Client: My nanobody covers a patch of loops and neighbouring helix on a glycoside hydrolase family 31 TIM barrel domain-containing protein from an unclassified Rotaria. What does that surface offer?

Target, possibly one domain of the protein: MFNDYISHNIQFGIINIDSTWATNFNTFIFDPIKFPTIRNMLDGFRKKNIHIVLWMTSMINIDSPNYQYAQDHGYLFNKTIKWWHGPGRLLNYFNVEAVNWWHSQIERLIDDVGPIHAFKV

Starting nanobody: QVQLVESGGGLVQAGGSLRLSCAASGYTLSTANVGWFRQAPGKEREGVAAMNWNGGIILYADSVKGRFTISRDKGKNTVYLQMDSLKPEDTATYYCAADSSRNKFSVFDHWGQGTQVTVSS

Predicted complex (target, then binder):
Amino acid sequence: MFNDYISHNIQFGIINIDSTWATNFNTFIFDPIKFPTIRNMLDGFRKKNIHIVLWMTSMINIDSPNYQYAQDHGYLFNKTIKWWHGPGRLLNYFNVEAVNWWHSQIERLIDDVGPIHAFKV
Amino acid sequence: QVQLVESGGGLVQAGGSLRLSCAASGYTLSTANVGWFRQAPGKEREGVAAMNWNGGIILYADSVKGRFTISRDKGKNTVYLQMDSLKPEDTATYYCAADSSRNKFSVFDHWGQGTQVTVSS
Repeated sequence: MFNDYISHNIQFGIINIDSTWATNFNTFIFDPIKFPTIRNMLDGFRKKNIHIVLWMTSMINIDSPNYQYAQDHGYLFNKTIKWWHGPGRLLNYFNVEAVNWWHSQIERLIDDVGPIHAFKV
Repeated sequence: QVQLVESGGGLVQAGGSLRLSCAASGYTLSTANVGWFRQAPGKEREGVAAMNWNGGIILYADSVKGRFTISRDKGKNTVYLQMDSLKPEDTATYYCAADSSRNKFSVFDHWGQGTQVTVSS
């Protein structure tokens, strides 16, 4: 148990990419100003067997460019939550179309920047 | 084939202005994701300004906010970087980049050769 913990966490190497990697919460688009060579950077980590983890919430901020689309399609809960990155609404995970939409955004992200090992909150 | 060509670089005194242009052949810039990047000798390439295909997302590096403006001219198939209040720290080779994918903004497929900007004190 202990050796598996240390071997897994140390041997694999994990890079966590900070909460502000996207152009907004949540566009699923790496900010090209902050990360001008994101695909090359991530491919470099992958070649070294470093697992890539992205911080992500199930939130769409009201000032995000995709907010109006998600709201118009009923993909968001109707309650605005003020959190530390501003006002946003949670994905309505009871709506199958909203979940499918969310997953399609992740698929496009992976097409753009390559495989992501995991997402964390 | 696709070619992006930057122009408008040169030598300018601190506090001065330059306007960089990026013209495309074999490629439509008026509905492309576009970006300006720069690299000084011995430094990593950094993002300066970016604009997505419909203009809904415009991003600037903190170091240039309020001084630089990205824009495009639909009629001329040209993208601009207006650079005001120039500082010696803005000295670099400036690159134009573009991509036509509407769901990608993090990775640019086409790059120019660059134009030199030198800001003297």

Consultant: It offers a largely nonpolar loop, with I29, F30, P32, I33 and P36, beside a charged helix carrying R108, D111 and D112. However believable they seem, all the structures and binding effects here are computed, not measured. Numbering runs sequentially along each chain, without an antibody scheme.

In the binder's CDR3, N103, K104 and V107 lie against that helix, F105 and F108 rest on the loop, and S106 hydrogen-bonds to both. In CDR2, I57 meets target P65, while L59 covers target T23, P32 and I33. Framework F37 touches target P36.

Client: The first trial pairs CDR2 and CDR3 substitutions, I57L+F105H. How does it fare?

Consultant: It is predicted to be very harmful. Binder I57 changes its branching beside target P65, and the ring against target I29 and P32 becomes smaller and more polar. No reliable bound arrangement emerges, so neither substitution can be singled out.

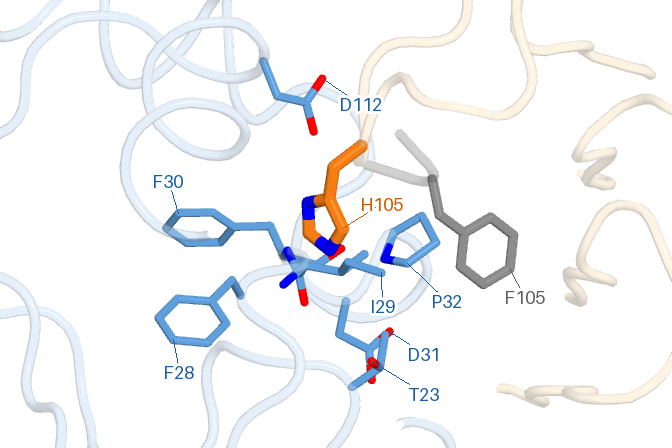
F105H is overlaid on the earlier pose near target I29, F30 and P32, with the old side chain gray, the new one orange and target residues blue. The close-ups each come from a single predicted structure, whose polar contacts are dashed; the text goes by what most predictions agree on, which may be fewer bonds.

Client: What about L59F+F105Q?

Consultant: Expect a large drop in predicted affinity. Both original side chains touch target P32, and their replacements cannot be placed with confidence. A bulkier ring at binder 59 together with a flexible amide at 105 may fit that loop poorly.

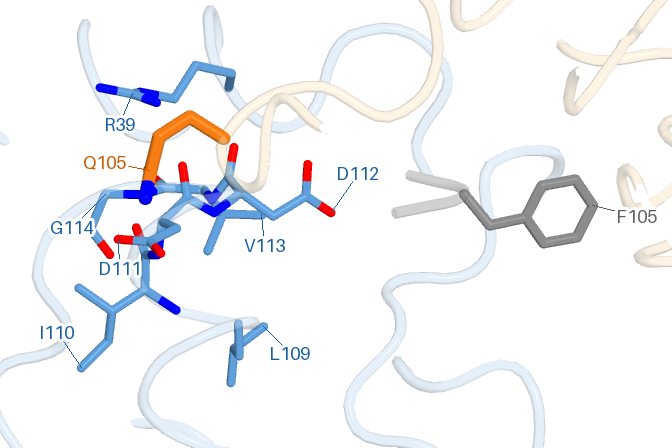
F105Q is laid onto the earlier pose, with target R39, D112 and V113.

Client: And N103W+V107Y, both in CDR3?

Consultant: That pair is expected to reduce affinity sharply. Binder N103 lies against target R108, and binder V107 against target D112. Two large aromatics may be hard to accommodate along this helix, though their positions remain uncertain.

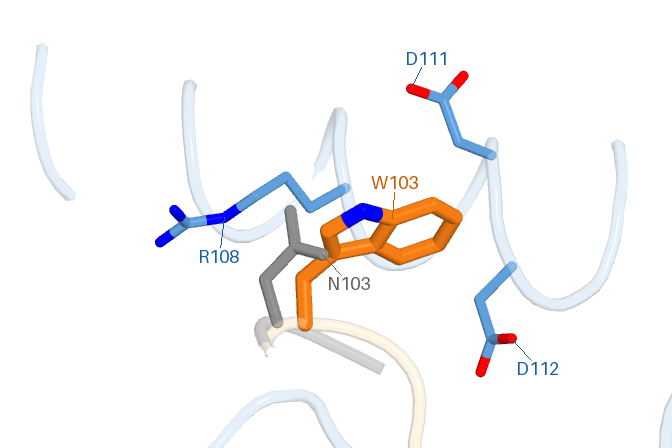
N103W is shown with target R108, D111 and D112.

Client: How do the smaller side chains of N103S+F105T do?

Consultant: They are predicted to be strongly harmful, leaving no dependable pose. Serine may fall short of target R108, and threonine lacks the broad ring that covers target I29 and P32.

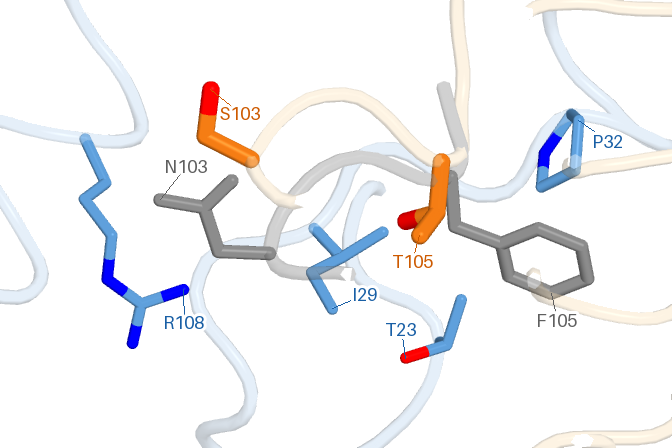
N103S+F105T appears with target I29, P32 and R108.

Client: What does I57V+N103L do?

Consultant: It is expected to reduce affinity greatly. It shortens the side chain on target P65 and removes a polar amide beside target R108. Without a credible complex, the contacts cannot explain why such modest changes cost so much.

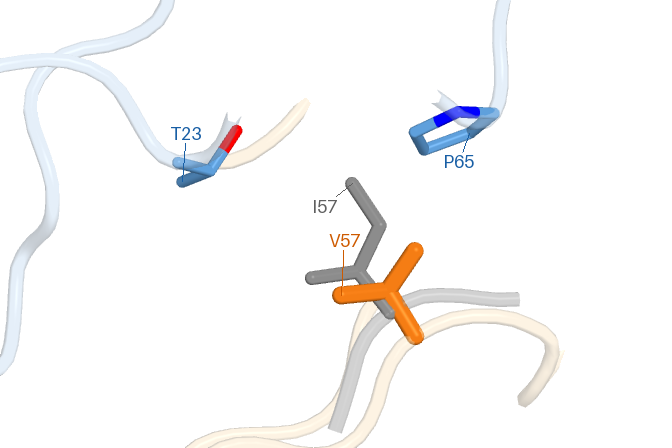
I57V is overlaid on the earlier pose beside target T23 and P65.

Client: How about a broader change, I57L+L59F+S106L+V107W?

Consultant: This is also predicted to be very harmful, so the starting design remains the current lead. Leucine cannot reproduce the hydroxyl chemistry of binder S106, which hydrogen-bonds to target D112 and the F30 backbone. No clear pose shows anything compensating, but any of the substitutions could contribute.

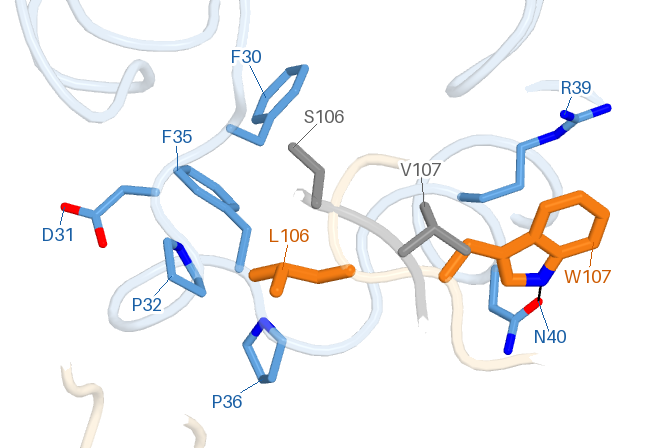
S106L+V107W is drawn with target F30, P32, P36 and R39.

Client: And K104R+F105H+S106I+V107H, a continuous stretch of CDR3?

Consultant: It is expected to enhance affinity greatly and becomes the current lead. The pose shifts, and the residues trade jobs. Binder H105 now makes the hydrogen bonds to target D112 and the F30 backbone in place of binder S106, while nestling against target I29 and V113. Binder I106 takes over the contact of F105 with target P32.

Where binder K104 merely touches the acidic residues, R104 forms a salt bridge with target D112, though near the like charge of target R108. Binder position 107 leaves target D112 for T37 and R39, hydrogen-bonding to the latter's backbone. Binder F108 gains a backbone-to-backbone hydrogen bond with target P36, and binder F37 reaches target I33, while binder I57 and N103 lose their contacts.

F105H also belongs to the unfavorable first trial, so its value probably depends on its neighbours. The credit goes to the whole set.

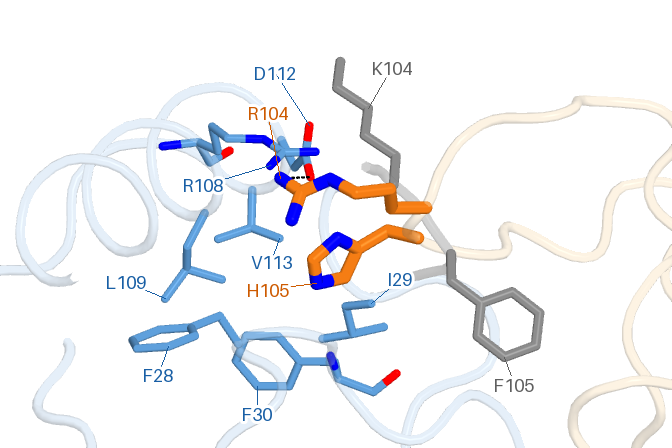
K104R+F105H is shown among target I29, F30, R108 and D112.

Client: From that lead, what does A50G+F108Y do, in CDR2 and CDR3?

Consultant: It is predicted to be helpful, and both substitutions carry forward. Binder A50 only grazes target P32 and I33, and glycine grazes just I33. Binder Y108 keeps the contacts with target P32 and P36, including the backbone hydrogen bond. Removing a methyl group may give the target loop room, but the contacts do not really explain the gain.

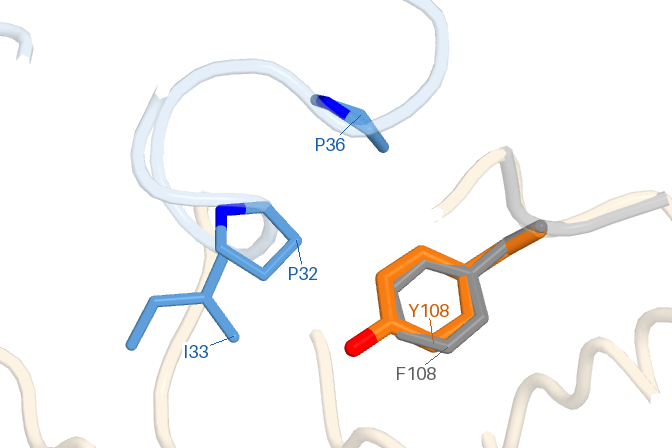
F108Y appears beside target P32, I33 and P36.

Client: What happens with R104F+Y108W?

Consultant: Predicted affinity falls steeply, and the binder has no trustworthy placement. Phenylalanine cannot keep the salt bridge to target D112, a plausible cost, while tryptophan adds bulk where the binder meets target P32 and P36.

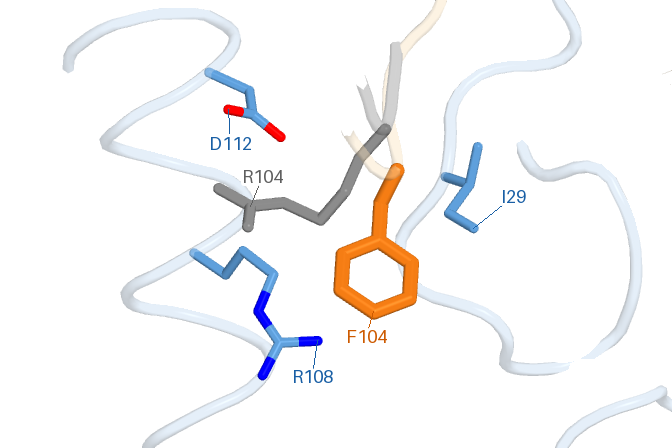
R104F is drawn with target I29, R108 and D112.

Client: And with G50I+H105Y?

Consultant: That combination is predicted to be severely harmful, with no settled pose. Binder H105 fits among target I29, I38 and V113 while bonding to F30 and D112, a geometry the longer tyrosine probably cannot copy. Isoleucine may also crowd target I33.

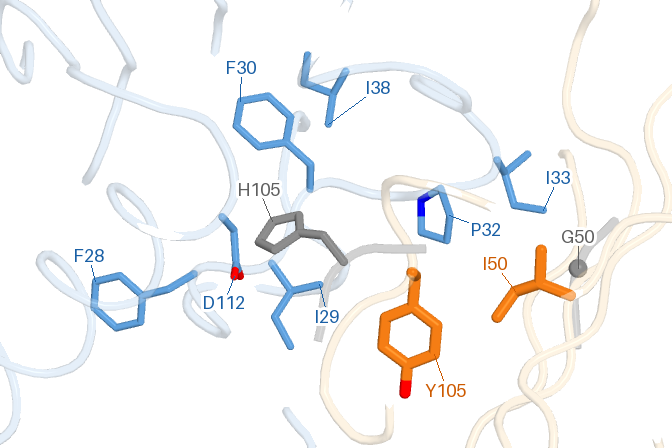
G50I+H105Y is shown with target I29, F30, I33 and D112.

Client: How does L59H+R104Q compare?

Consultant: It is expected to reduce affinity substantially. Histidine brings polarity where leucine covers target P32 and I33, and glutamine lacks the charge that pairs with target D112. Either could matter, as the new contacts are unresolved.

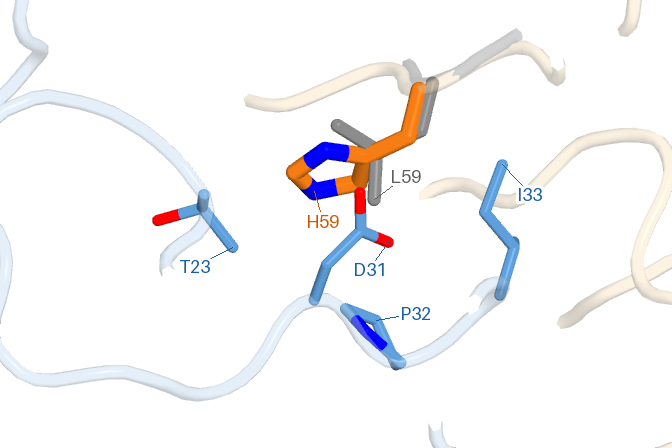
L59H appears with target T23, D31, P32 and I33.

Client: What is the verdict on L59R+H107Y?

Consultant: It is predicted to be very harmful, although here the new contacts can be read. Binder R59 hydrogen-bonds to the target T23 backbone and touches D31, but gives up P32 and I33. Binder Y107 stays on target T37 and R39, adds I38, and trades a hydrogen bond to the R39 backbone for one to the D112 backbone. The new polar contacts apparently do not repay what is lost, perhaps including the nonpolar cover over the loop.

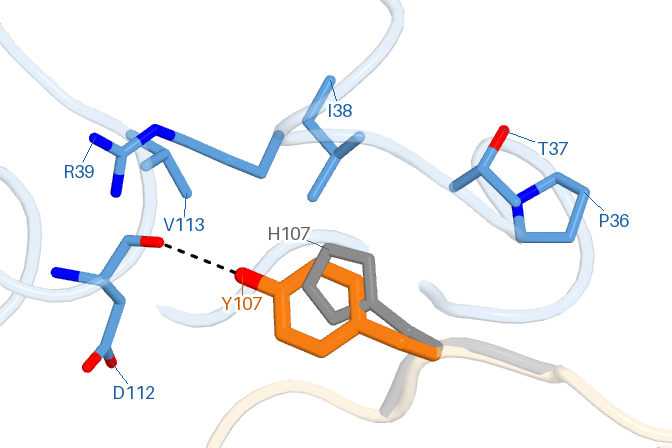
H107Y is shown among target T37, I38, R39 and D112.

Client: What about R104K+H105L+H107V+Y108F?

Consultant: A large reduction in affinity is expected, and no convincing complex forms in the prediction. Binder 104, 107 and 108 return to their starting residues, while leucine at 105 has no side-chain hydrogen bonds to offer. With isoleucine at 106, neither position retains a polar group for target F30 and D112, which may explain the result.

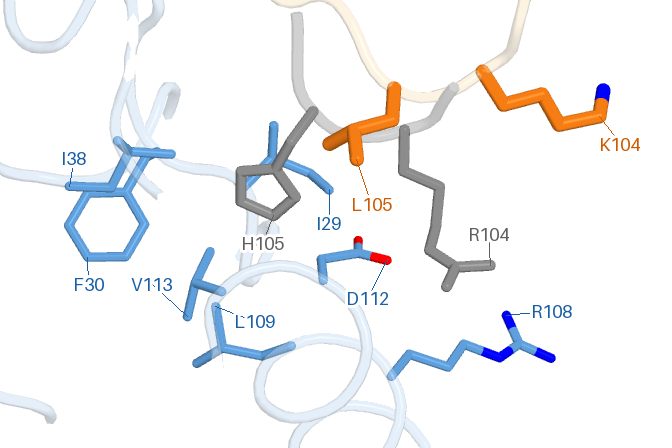
R104K+H105L is overlaid on the earlier pose near target F30, R108 and D112.

Client: And G50A+Y108W?

Consultant: It is predicted to be harmful, though less drastically. Binder A50 brushes target P32 and I33. Binder W108 stays on target P32 and P36, but exchanges the backbone bond with P36 for a hydrogen bond to the P32 backbone. Binder I57 regains target P65, yet framework G47 loses its backbone hydrogen bond to target I33, binder L59 slips off that same residue, and binder H107 leaves target T37. The added bulk seems to disturb the fit across the loop.

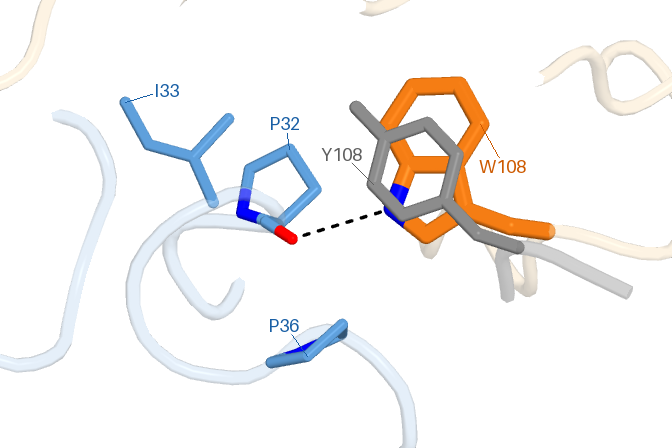
Y108W is drawn beside target P32, I33 and P36.

Client: How does G50N+Y108R do at the same positions?

Consultant: This trial is predicted to be highly harmful, and its pose is uncertain. Aromatic faces suit proline rings, so arginine probably serves target P32 and P36 less well than tyrosine. Asparagine also adds polar bulk near target I33.

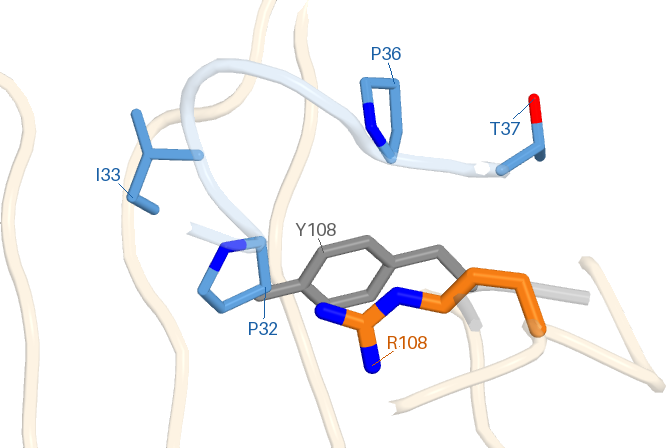
Binder Y108R appears with target P32, P36 and T37.

Client: What follows from G50S+H105D?

Consultant: The pair is expected to reduce affinity heavily. Aspartate would put a negative charge where histidine hydrogen-bonds to target D112, and serine takes up space near target I33. Repulsion is a reasonable guess, with no reliable structure to support it.

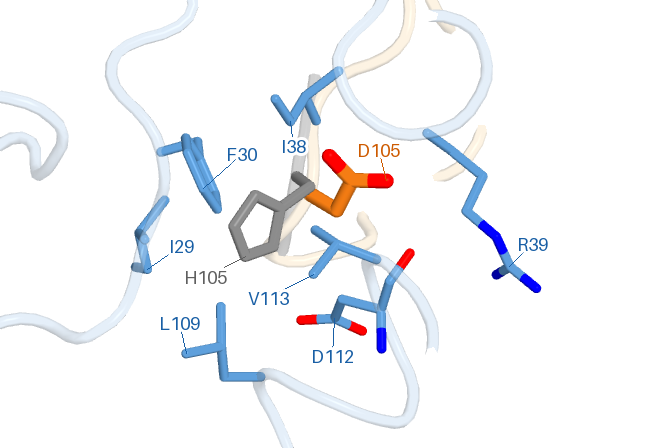
H105D is shown with target I29, F30, D112 and V113.

Client: And from R104L+H107P?

Consultant: It is predicted to be very harmful, leaving the current lead unchanged. Leucine cannot form the salt bridge to target D112, while proline removes the imidazole lying on target T37 and R39 and may bend CDR3. Where the variant would sit is unclear.

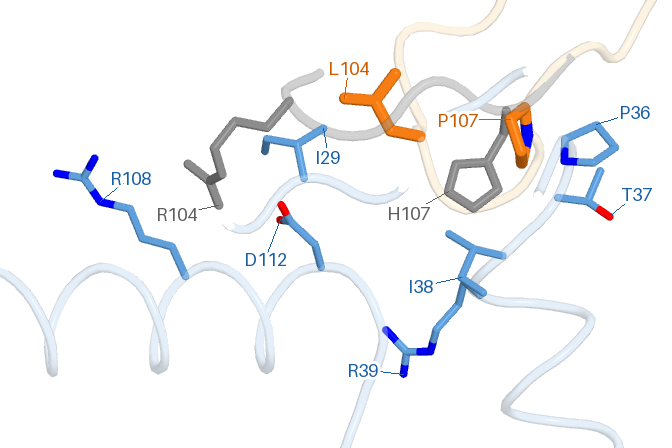
R104L+H107P is laid onto the earlier pose near target T37, R39, R108 and D112.

Client: What does I57L+S100P do, in CDR2 and CDR3?

Consultant: It is expected to enhance affinity, and both substitutions are kept. Neither original residue has a steady contact in the current lead. Binder L57 now reaches target T23, and framework E44 gains contact with target M1, including a hydrogen bond to its backbone. Binder P100 makes no lasting contact but may stiffen CDR3. Their contributions cannot be separated, and I57L also appears in unfavorable trials, so context probably matters.

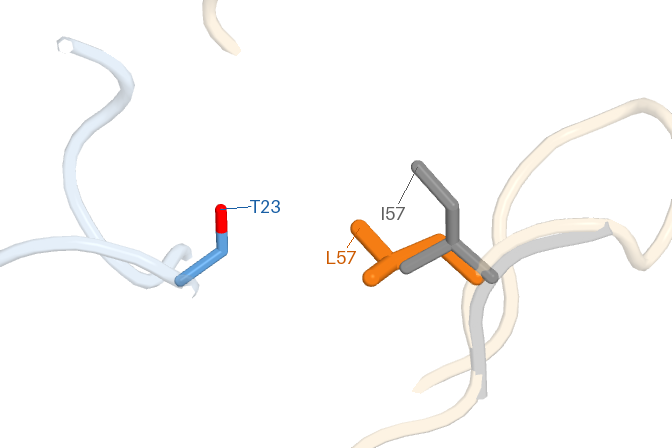
I57L is shown beside target T23.

Client: Which design comes out best overall?

Consultant: That one, carrying A50G+I57L+S100P+K104R+F105H+S106I+V107H+F108Y. It is predicted to bind far better than the start, with a confidently modelled interface.

Final nanobody: QVQLVESGGGLVQAGGSLRLSCAASGYTLSTANVGWFRQAPGKEREGVAGMNWNGGLILYADSVKGRFTISRDKGKNTVYLQMDSLKPEDTATYYCAADPSRNRHIHYDHWGQGTQVTVSS

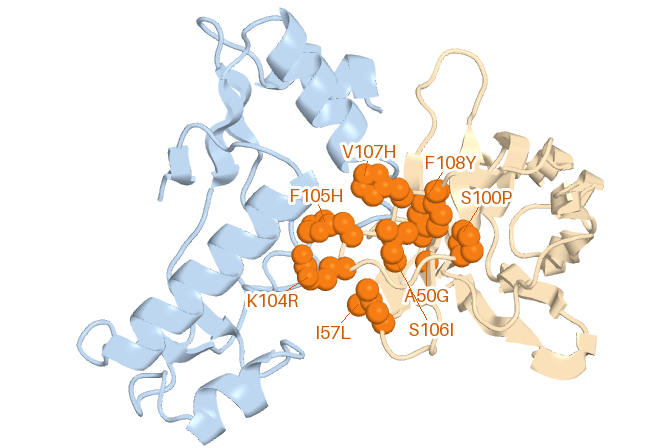
The whole final complex shows the target in pale blue and the binder in pale orange, with side chains that differ from the start as orange spheres.

Client: So what does this target want from a binder?

Consultant: The predictions favor a CDR3 that links the target's loop to its helix, though every substitution comes with others, so individual roles are inferred. On the binder, they favor arginine at 104 to pair with target D112, and histidine at 105 to hydrogen-bond to both target D112 and the F30 backbone. Alongside these go nonpolar isoleucine at 106 on target P32, histidine at 107 against target T37 and R39, and a single aromatic ring at 108 over target P32 and P36.

Around that core, the favored binder has leucines at 57 and 59 covering target T23, P32 and I33 between them, glycine at 50 and proline at 100. Its framework helps through F37, E44 and the G47 backbone.

The predictions disfavor combinations that enlarge binder 50, make 59 polar, remove the charge at 104, replace either histidine, or put tryptophan or arginine at 108. Above all, they favor keeping the target's prolines covered by nonpolar side chains while its D112 and F30 backbone retain polar partners.